# Nanobody substitutions against a DUF2187 domain-containing protein

The target was a DUF2187 domain-containing protein from Bacillaceae.

Target sequence: MEAIILLTNTEEPKVKIAELGDVVKFERKEMDLQGVVVKATENSVIVDLKVMPNYQSTEIENYITVVNHKKYTIVAKRKK

Starting nanobody, numbered sequentially along the chain: QVQLQESGGGLVQAGGSLRLSCAVSGSISDDLSDGWYRQAPGKQREFVASIYELDLTVYRDSVKGRFTISRDNAKNTVYLQMNSLKPEDTAVYYCNASEIRDGDGVRTENYWGQGTQVTVSS

A model of the two together, with the target as the first chain:
Amino acid sequence: MEAIILLTNTEEPKVKIAELGDVVKFERKEMDLQGVVVKATENSVIVDLKVMPNYQSTEIENYITVVNHKKYTIVAKRKK
Amino acid sequence: QVQLQESGGGLVQAGGSLRLSCAVSGSISDDLSDGWYRQAPGKQREFVASIYELDLTVYRDSVKGRFTISRDNAKNTVYLQMNSLKPEDTAVYYCNASEIRDGDGVRTENYWGQGTQVTVSS
């Protein structure tokens, strides 16, 4: 079963995976949000929104969030 | 229990320099970020600088090139070197640390210091 699934999935569209320091955008509840990738995992990135303008809130702990690799686009790469 | 204590603030003339320190006590098991924020009277707290793993740093545009964030892991201390200070930099500066609480990045904890006053006179 797994081998058949792997064979059928080899032609999936390429997913661009953000790296540490990239800026990504994603949608939450019809809002466009952006943030800096601060950690990457196998399936997702952790994004810090606190570095963006207007992050203001008394509950700033909610501005670090997890976004699946399929749910964001990269808008800027880390400059080297 | 994690506690953050800022120091190094004070009164300085425009063009001068200060170095802020944030001593971290307690154990942070999965340190995600360390940062500096500031709040002037009558204004909301704003981001200044952050440092993440692999020496990634991010700065507010208005301080880029003038401020430098760094971390000394041996001393468990985060620094903010502030050069070319302007009156607009006058604020209470707070350090912040975030950690991953549940190992998978689903939950994070944020810790804040009590703040240190920086006053830049013209």
């Amino acid at each position: 079963m797994e081998a058949i699934i792997l064979l059928t999935n080899t032609e999936e569209p390429k997913v661009k995976i953000a790296e540490l320091g990239d800026v990504v955008k994603f949608e939450r509840k019809e809002m466009d949000l952006q943030g800096v990738v601060v950690k990457a995992t196998e399936n997702s990135v952790i994004v810090d929104l606190k570095v963006m303008p207007n992050y203001q809130s008394t509950e700033i702990e909610n501005y670090i969030t997890v976004v699946n690799h399929k749910k964001y686009t990269i808008v800027a790469k880390r400059k080297k | 229990q994690v506690q953050l204590q800022e120091s190094g603030g004070g009164l300085v003339q425009a063009g001068g320099s200060l170095r802020l320190s944030c001593a971290v006590s307690g154990s942070i098991s999965d340190d995600l970020s360390d940062g500096w924020y500031r709040q002037a009277p009558g204004k909301q707290r704003e981001f200044v600088a952050s440092i993440y793993e692999l020496d990634l740093t991010v700065y507010r545009d208005s301080v880029k090139g003038r401020f430098t964030i760094s971390r000394d892991n041996a001393k468990n201390t985060v620094y903010l070197q502030m050069n070319s200070l302007k009156p607009e930099d006058t604020a209470v500066y707070y350090c912040n640390a975030s950690e991953i609480r549940d190992g998978d990045g689903v939950r994070t904890e944020n810790y804040w210091g009590q703040g240190t006053q920086v006053t830049v006179s013209s």

All structures and binding effects here are model predictions, so experiments might show something different.

## Trial 1: V58F

V58F, in the binder's CDR2, had a neutral influence on predicted binding. Valine had rested against target V51, whereas phenylalanine lay against target V36. Elsewhere, binder I100 picked up target I46. Trading one hydrophobic partner for another apparently brought no net gain, and the starting design remained the parent.

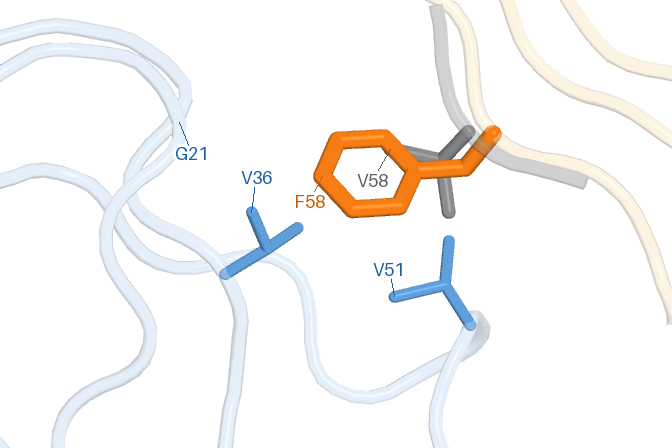
V58F near target G21, V36 and V51, with the old side chain gray, the new one orange and target residues blue. Only one of the repeated predictions is pictured each time, with dashes for its possible hydrogen bonds; the text follows the consensus of the predictions, so the two can differ.

## Trial 2: S50W

S50W, also in CDR2, was predicted to bind far more loosely than the parent and was discarded. The small serine had only grazed target V51, and with tryptophan the nanobody could not be placed reliably on the target. The indole ring may simply have been too large for the space.

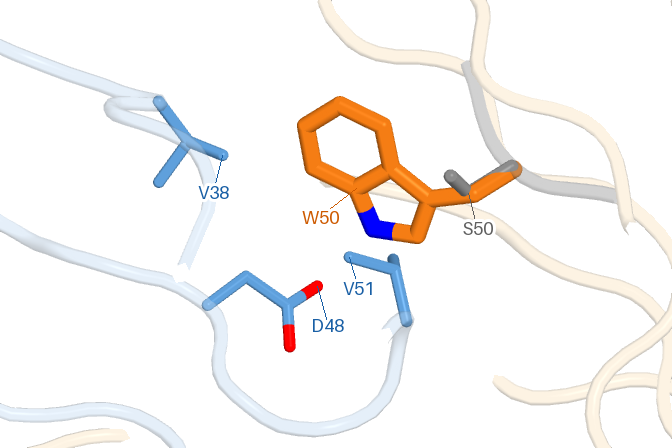
S50W laid onto the parent's pose, with target V38, D48 and V51.

## Trial 3: Y52K

Y52K in CDR2 was strongly affinity-reducing in the prediction and was dropped. Tyrosine had leaned on target V38 and D48 while hydrogen-bonding to D48. The lysine variant had no dependable docking position. Although lysine could in principle pair with aspartate, its flexible chain was probably a poor replacement for a flat ring.

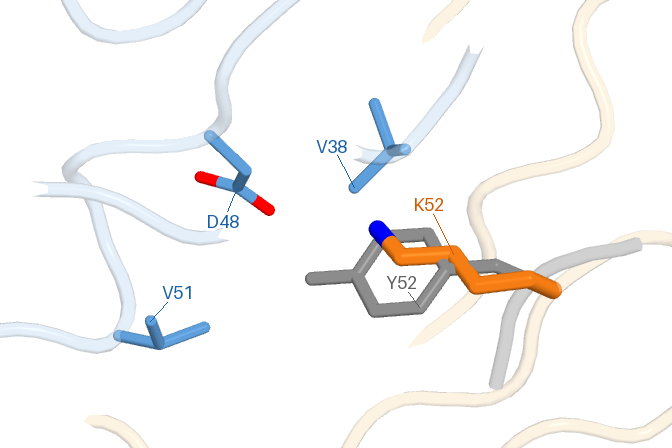
Y52K superimposed on the parent's pose, beside target V38, D48 and V51.

## Trial 4: S98L

S98L in CDR3 strongly favored predicted binding, and this variant became the parent. Serine had made only glancing contact with target K50 and I64, but leucine nestled against target Y63 and I64, a greasy surface that plausibly suited it better.

The pose also shifted. Binder F47 gained target K50 and binder L56 gained target V38, while binder Y37 let go of target K50 and Y55. Some of the benefit may have come from this reseating.

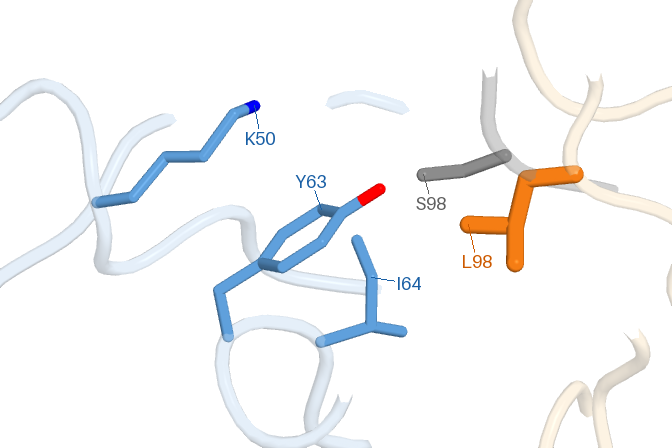
S98L with target K50, Y63 and I64.

## Trial 5: Y52F

Y52F came out as a likely looser binder than the parent, so tyrosine stayed. Phenylalanine preserved the ring's contacts with target V38 and D48 but had no hydroxyl to hydrogen-bond to D48. This suggested that the bond itself was worth having.

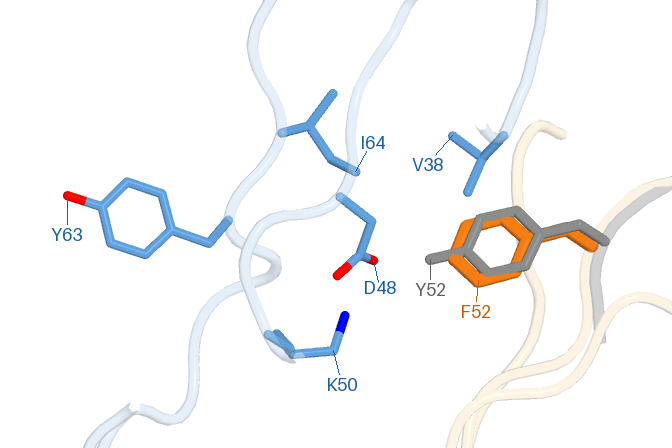
Y52F among target V38, D48, K50, Y63 and I64.

## Trial 6: G103D

G103D in CDR3 was predicted to be affinity-neutral and was not kept. Glycine and aspartate both merely brushed target T41, so the added charge seemed to find nothing useful at this edge of the interface.

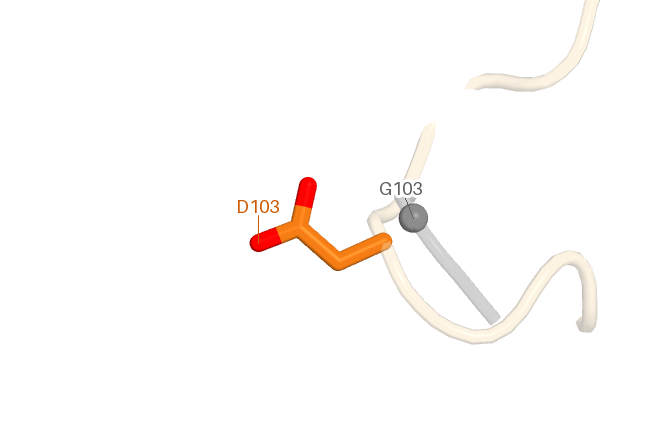
G103D, with no target residue near enough to draw.

## Trial 7: E53L

E53L in CDR2 disfavored binding in the model and was set aside. Glutamate had sat against target L20, which leucine hardly reached, and binder L56 lost its contacts with target V38 and R78. A hydrophobic partner for L20 might have looked attractive, but the substitution appeared to unsettle the loop's fit.

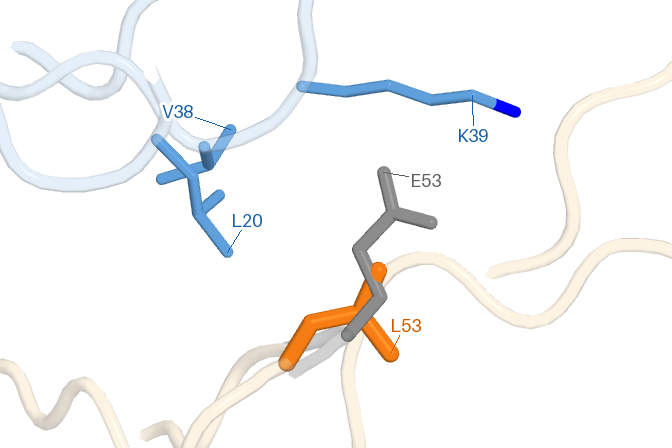
E53L near target L20, V38 and K39.

## Trial 8: L32I

L32I in CDR1 was expected to bind much more loosely, and the parent was retained. Leucine had pressed against target K39 and I64, whereas isoleucine only skimmed target V38, K39 and I46. Binder E53 also lost target L20. Since the two side chains are isomers, shape was the likely issue: isoleucine branches closer to the backbone and may not have filled the same space.

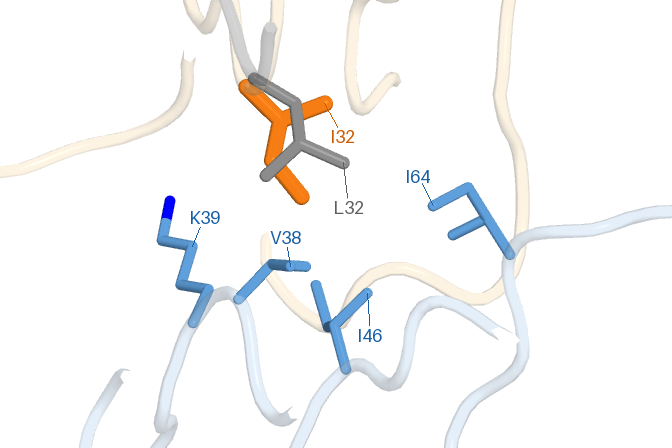
L32I with target V38, K39, I46 and I64.

## Trial 9: D55T

D55T in CDR2 reduced predicted affinity and was not carried forward. Aspartate had been in marginal contact with target R78, and threonine was similarly marginal against target L20 and R78. The neighboring binder L54 came off L20, so aspartate may have helped hold the loop in a useful shape.

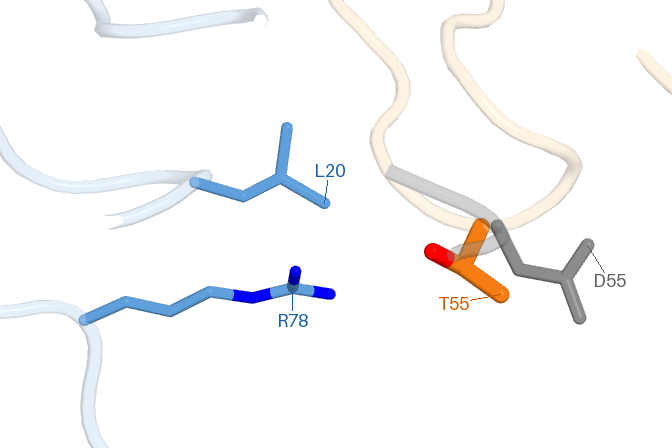
D55T beside target L20 and R78.

## Trial 10: S50D and Y52I

Together, S50D and Y52I in CDR2 strongly disfavored predicted binding, and neither was kept. In the parent, serine had lightly touched target K50, while tyrosine lay on target V38 and D48 and hydrogen-bonded to D48. The double variant gave no trustworthy binding geometry. Losing the tyrosine was a reasonable suspect, but this trial alone could not separate the substitutions.

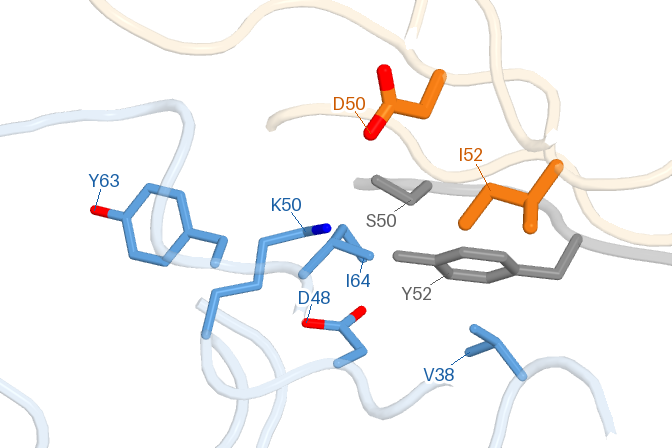
S50D and Y52I with target V38, D48, K50, Y63 and I64.

## Trial 11: D55Y

D55Y was modelled as a looser binder than the parent and was dropped. Both residues only grazed target R78, so the contacts did not explain the loss. As threonine had also fared worse, aspartate may have offered a favorable loop conformation or a longer-range attraction to the arginine.

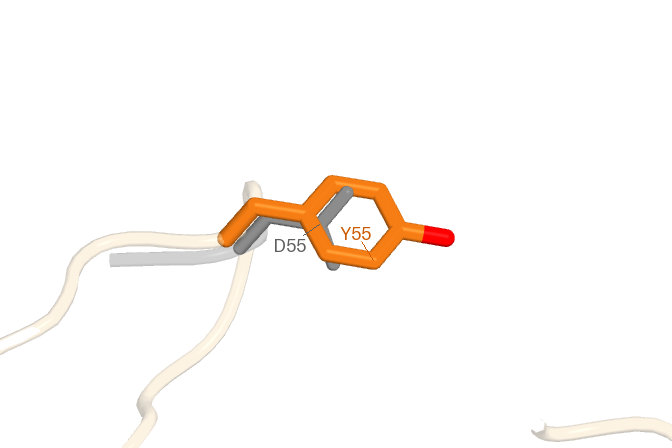
D55Y, with no target residue within drawing range.

## Trial 12: V58G

V58G was computed to be strongly affinity-reducing and was discarded. Removing the side chain left only a trace of the contact with target V51, and binder L56 lost target R78. Glycine probably left a gap in the hydrophobic packing and may also have made the backbone more flexible.

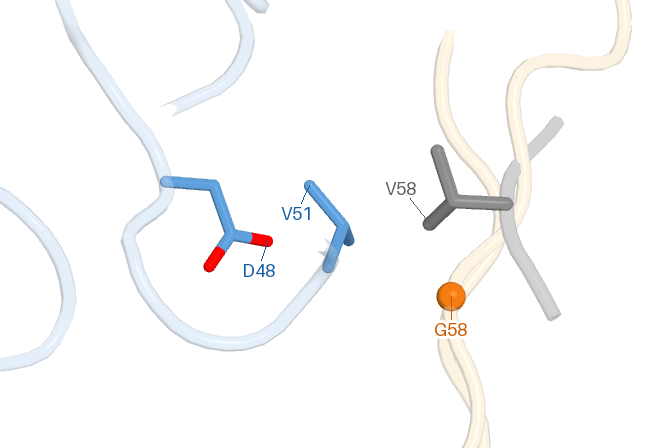
V58G near target D48 and V51.

## Trial 13: V58L

V58L favored predicted binding and joined S98L in the new parent. Leucine kept valine's contact with target V51 and also reached target V36 and D48. It seemed to be the right size and shape to span both target valines, where phenylalanine had exchanged one for the other and glycine had engaged neither properly.

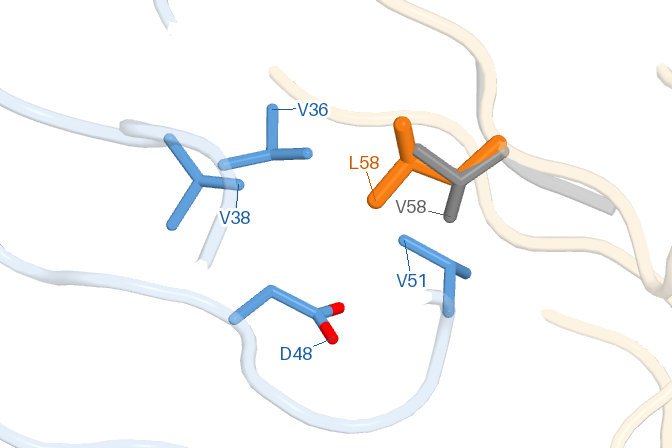
V58L with target V36, V38, D48 and V51.

## Trial 14: S50D

S50D alone was likely on par with the parent in binding, so serine stayed. In this parent, serine hydrogen-bonded to target K50. Aspartate formed a salt bridge with that lysine but also sat close to the negatively charged target D48, and attraction and repulsion may have cancelled.

This pointed to Y52I as the main problem in trial 10, although that parent had lacked V58L.

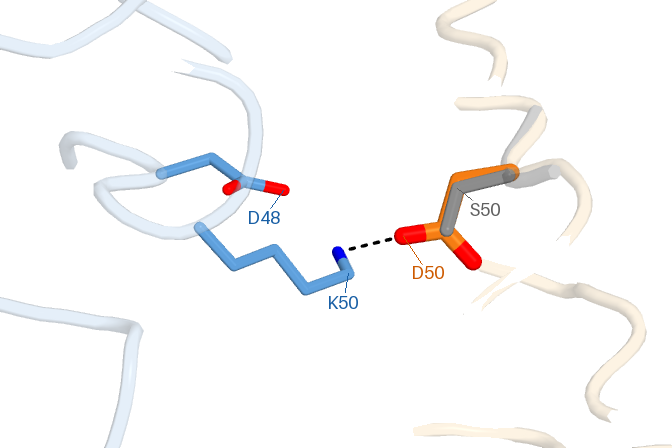
S50D near target D48 and K50.

## Trial 15: G103E

G103E was affinity-neutral in the prediction and was not adopted. Glycine had no consistent target contact in this parent, and glutamate just brushed target T41. Elsewhere, the salt bridge to target K39 passed from binder D30 to binder E53, with no evident net benefit. Like aspartate, glutamate seemed to have little to do at position 103.

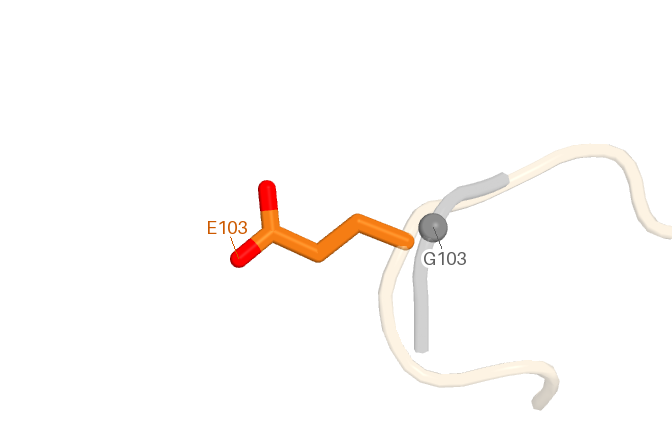
G103E, with no target residue close enough to show.

## Trial 16: D31K and N110H

D31K in CDR1 and N110H in CDR3 together favored predicted binding, and both entered the new parent. Position 31 had no lasting target contact as either aspartate or lysine. Asparagine 110 had none either, but histidine settled against target E61 and Y63 and hydrogen-bonded to the E61 backbone. Binder framework residue W112 gained packing and a hydrogen bond with target E61, and binder L32 gained target V38.

Histidine's flat, polar ring plausibly suited this target loop. However, neither substitution was tried alone, and the charge reversal at position 31 could have contributed indirectly.

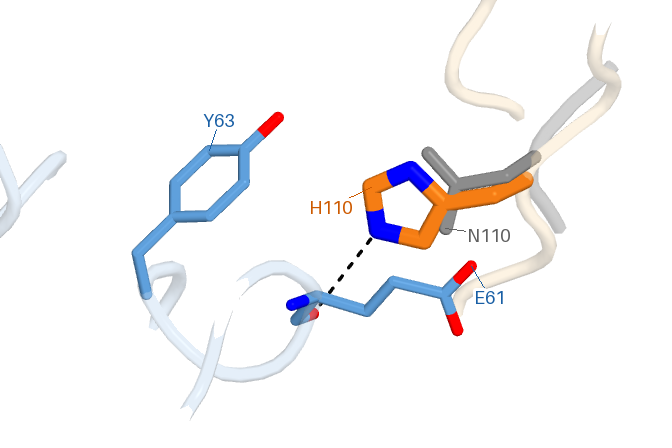
N110H with target E61 and Y63.

## Trial 17: Y52Q

Y52Q was predicted to bind far more loosely than the parent and was rejected. Tyrosine had again rested on target V38 and D48 and hydrogen-bonded to D48, while the glutamine variant could not be docked with confidence. Glutamine can donate hydrogen bonds, so that ability was apparently insufficient without the ring.

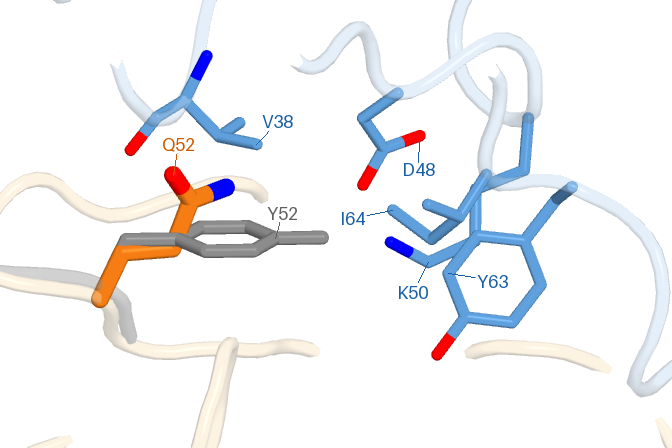
Y52Q overlaid on the parent's pose, with target V38, D48, K50, Y63 and I64.

## What the predictions favor

The best design carried D31K, V58L, S98L and N110H. Its predicted binding was far better than that of the starting nanobody, and its interface was modelled with confidence.

Final sequence: QVQLQESGGGLVQAGGSLRLSCAVSGSISDKLSDGWYRQAPGKQREFVASIYELDLTLYRDSVKGRFTISRDNAKNTVYLQMNSLKPEDTAVYYCNALEIRDGDGVRTEHYWGQGTQVTVSS

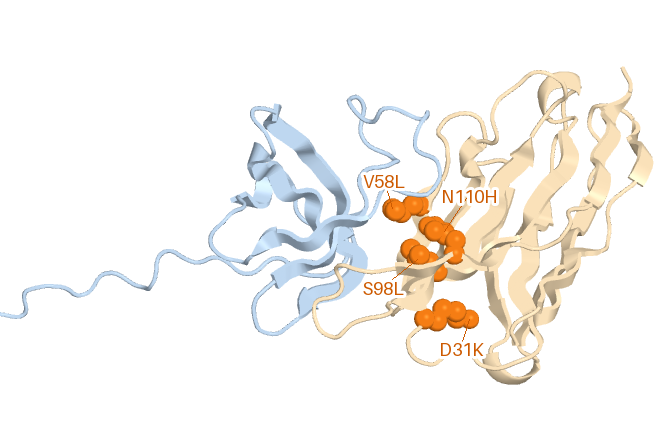
The final complex, with the target pale blue, the binder pale orange and the side chains that differ from the start as orange spheres.

The predictions favored well-fitted leucines over the target's hydrophobic surface. Binder L32 covered target V38, K39 and I64, binder L58 spanned target V36, D48 and V51, and binder L98 lay against target Y63 and I64. At binder position 52 they favored tyrosine, with its ring on target V38 and its hydroxyl bonded to target D48.

Around that core, binder E53 and L54 met target L20, and binder L56 met target G21, V38 and R78. Binder F47 rested on target K50 and V51, while binder S50 hydrogen-bonded to K50 and binder D30 formed a salt bridge with target K39. Binder Y37, H110 and W112 added ring packing and hydrogen bonds along the target loop containing I60, E61 and Y63, though the computed gain with H110 was only seen alongside K31.

In the binder, the predictions argued against replacing Y52, putting tryptophan at 50, isoleucine at 32, glycine at 58 or leucine at 53, and exchanging D55 for threonine or tyrosine. Phenylalanine at 58 and acidic side chains at 50 or 103 were tolerated but offered no predicted advantage.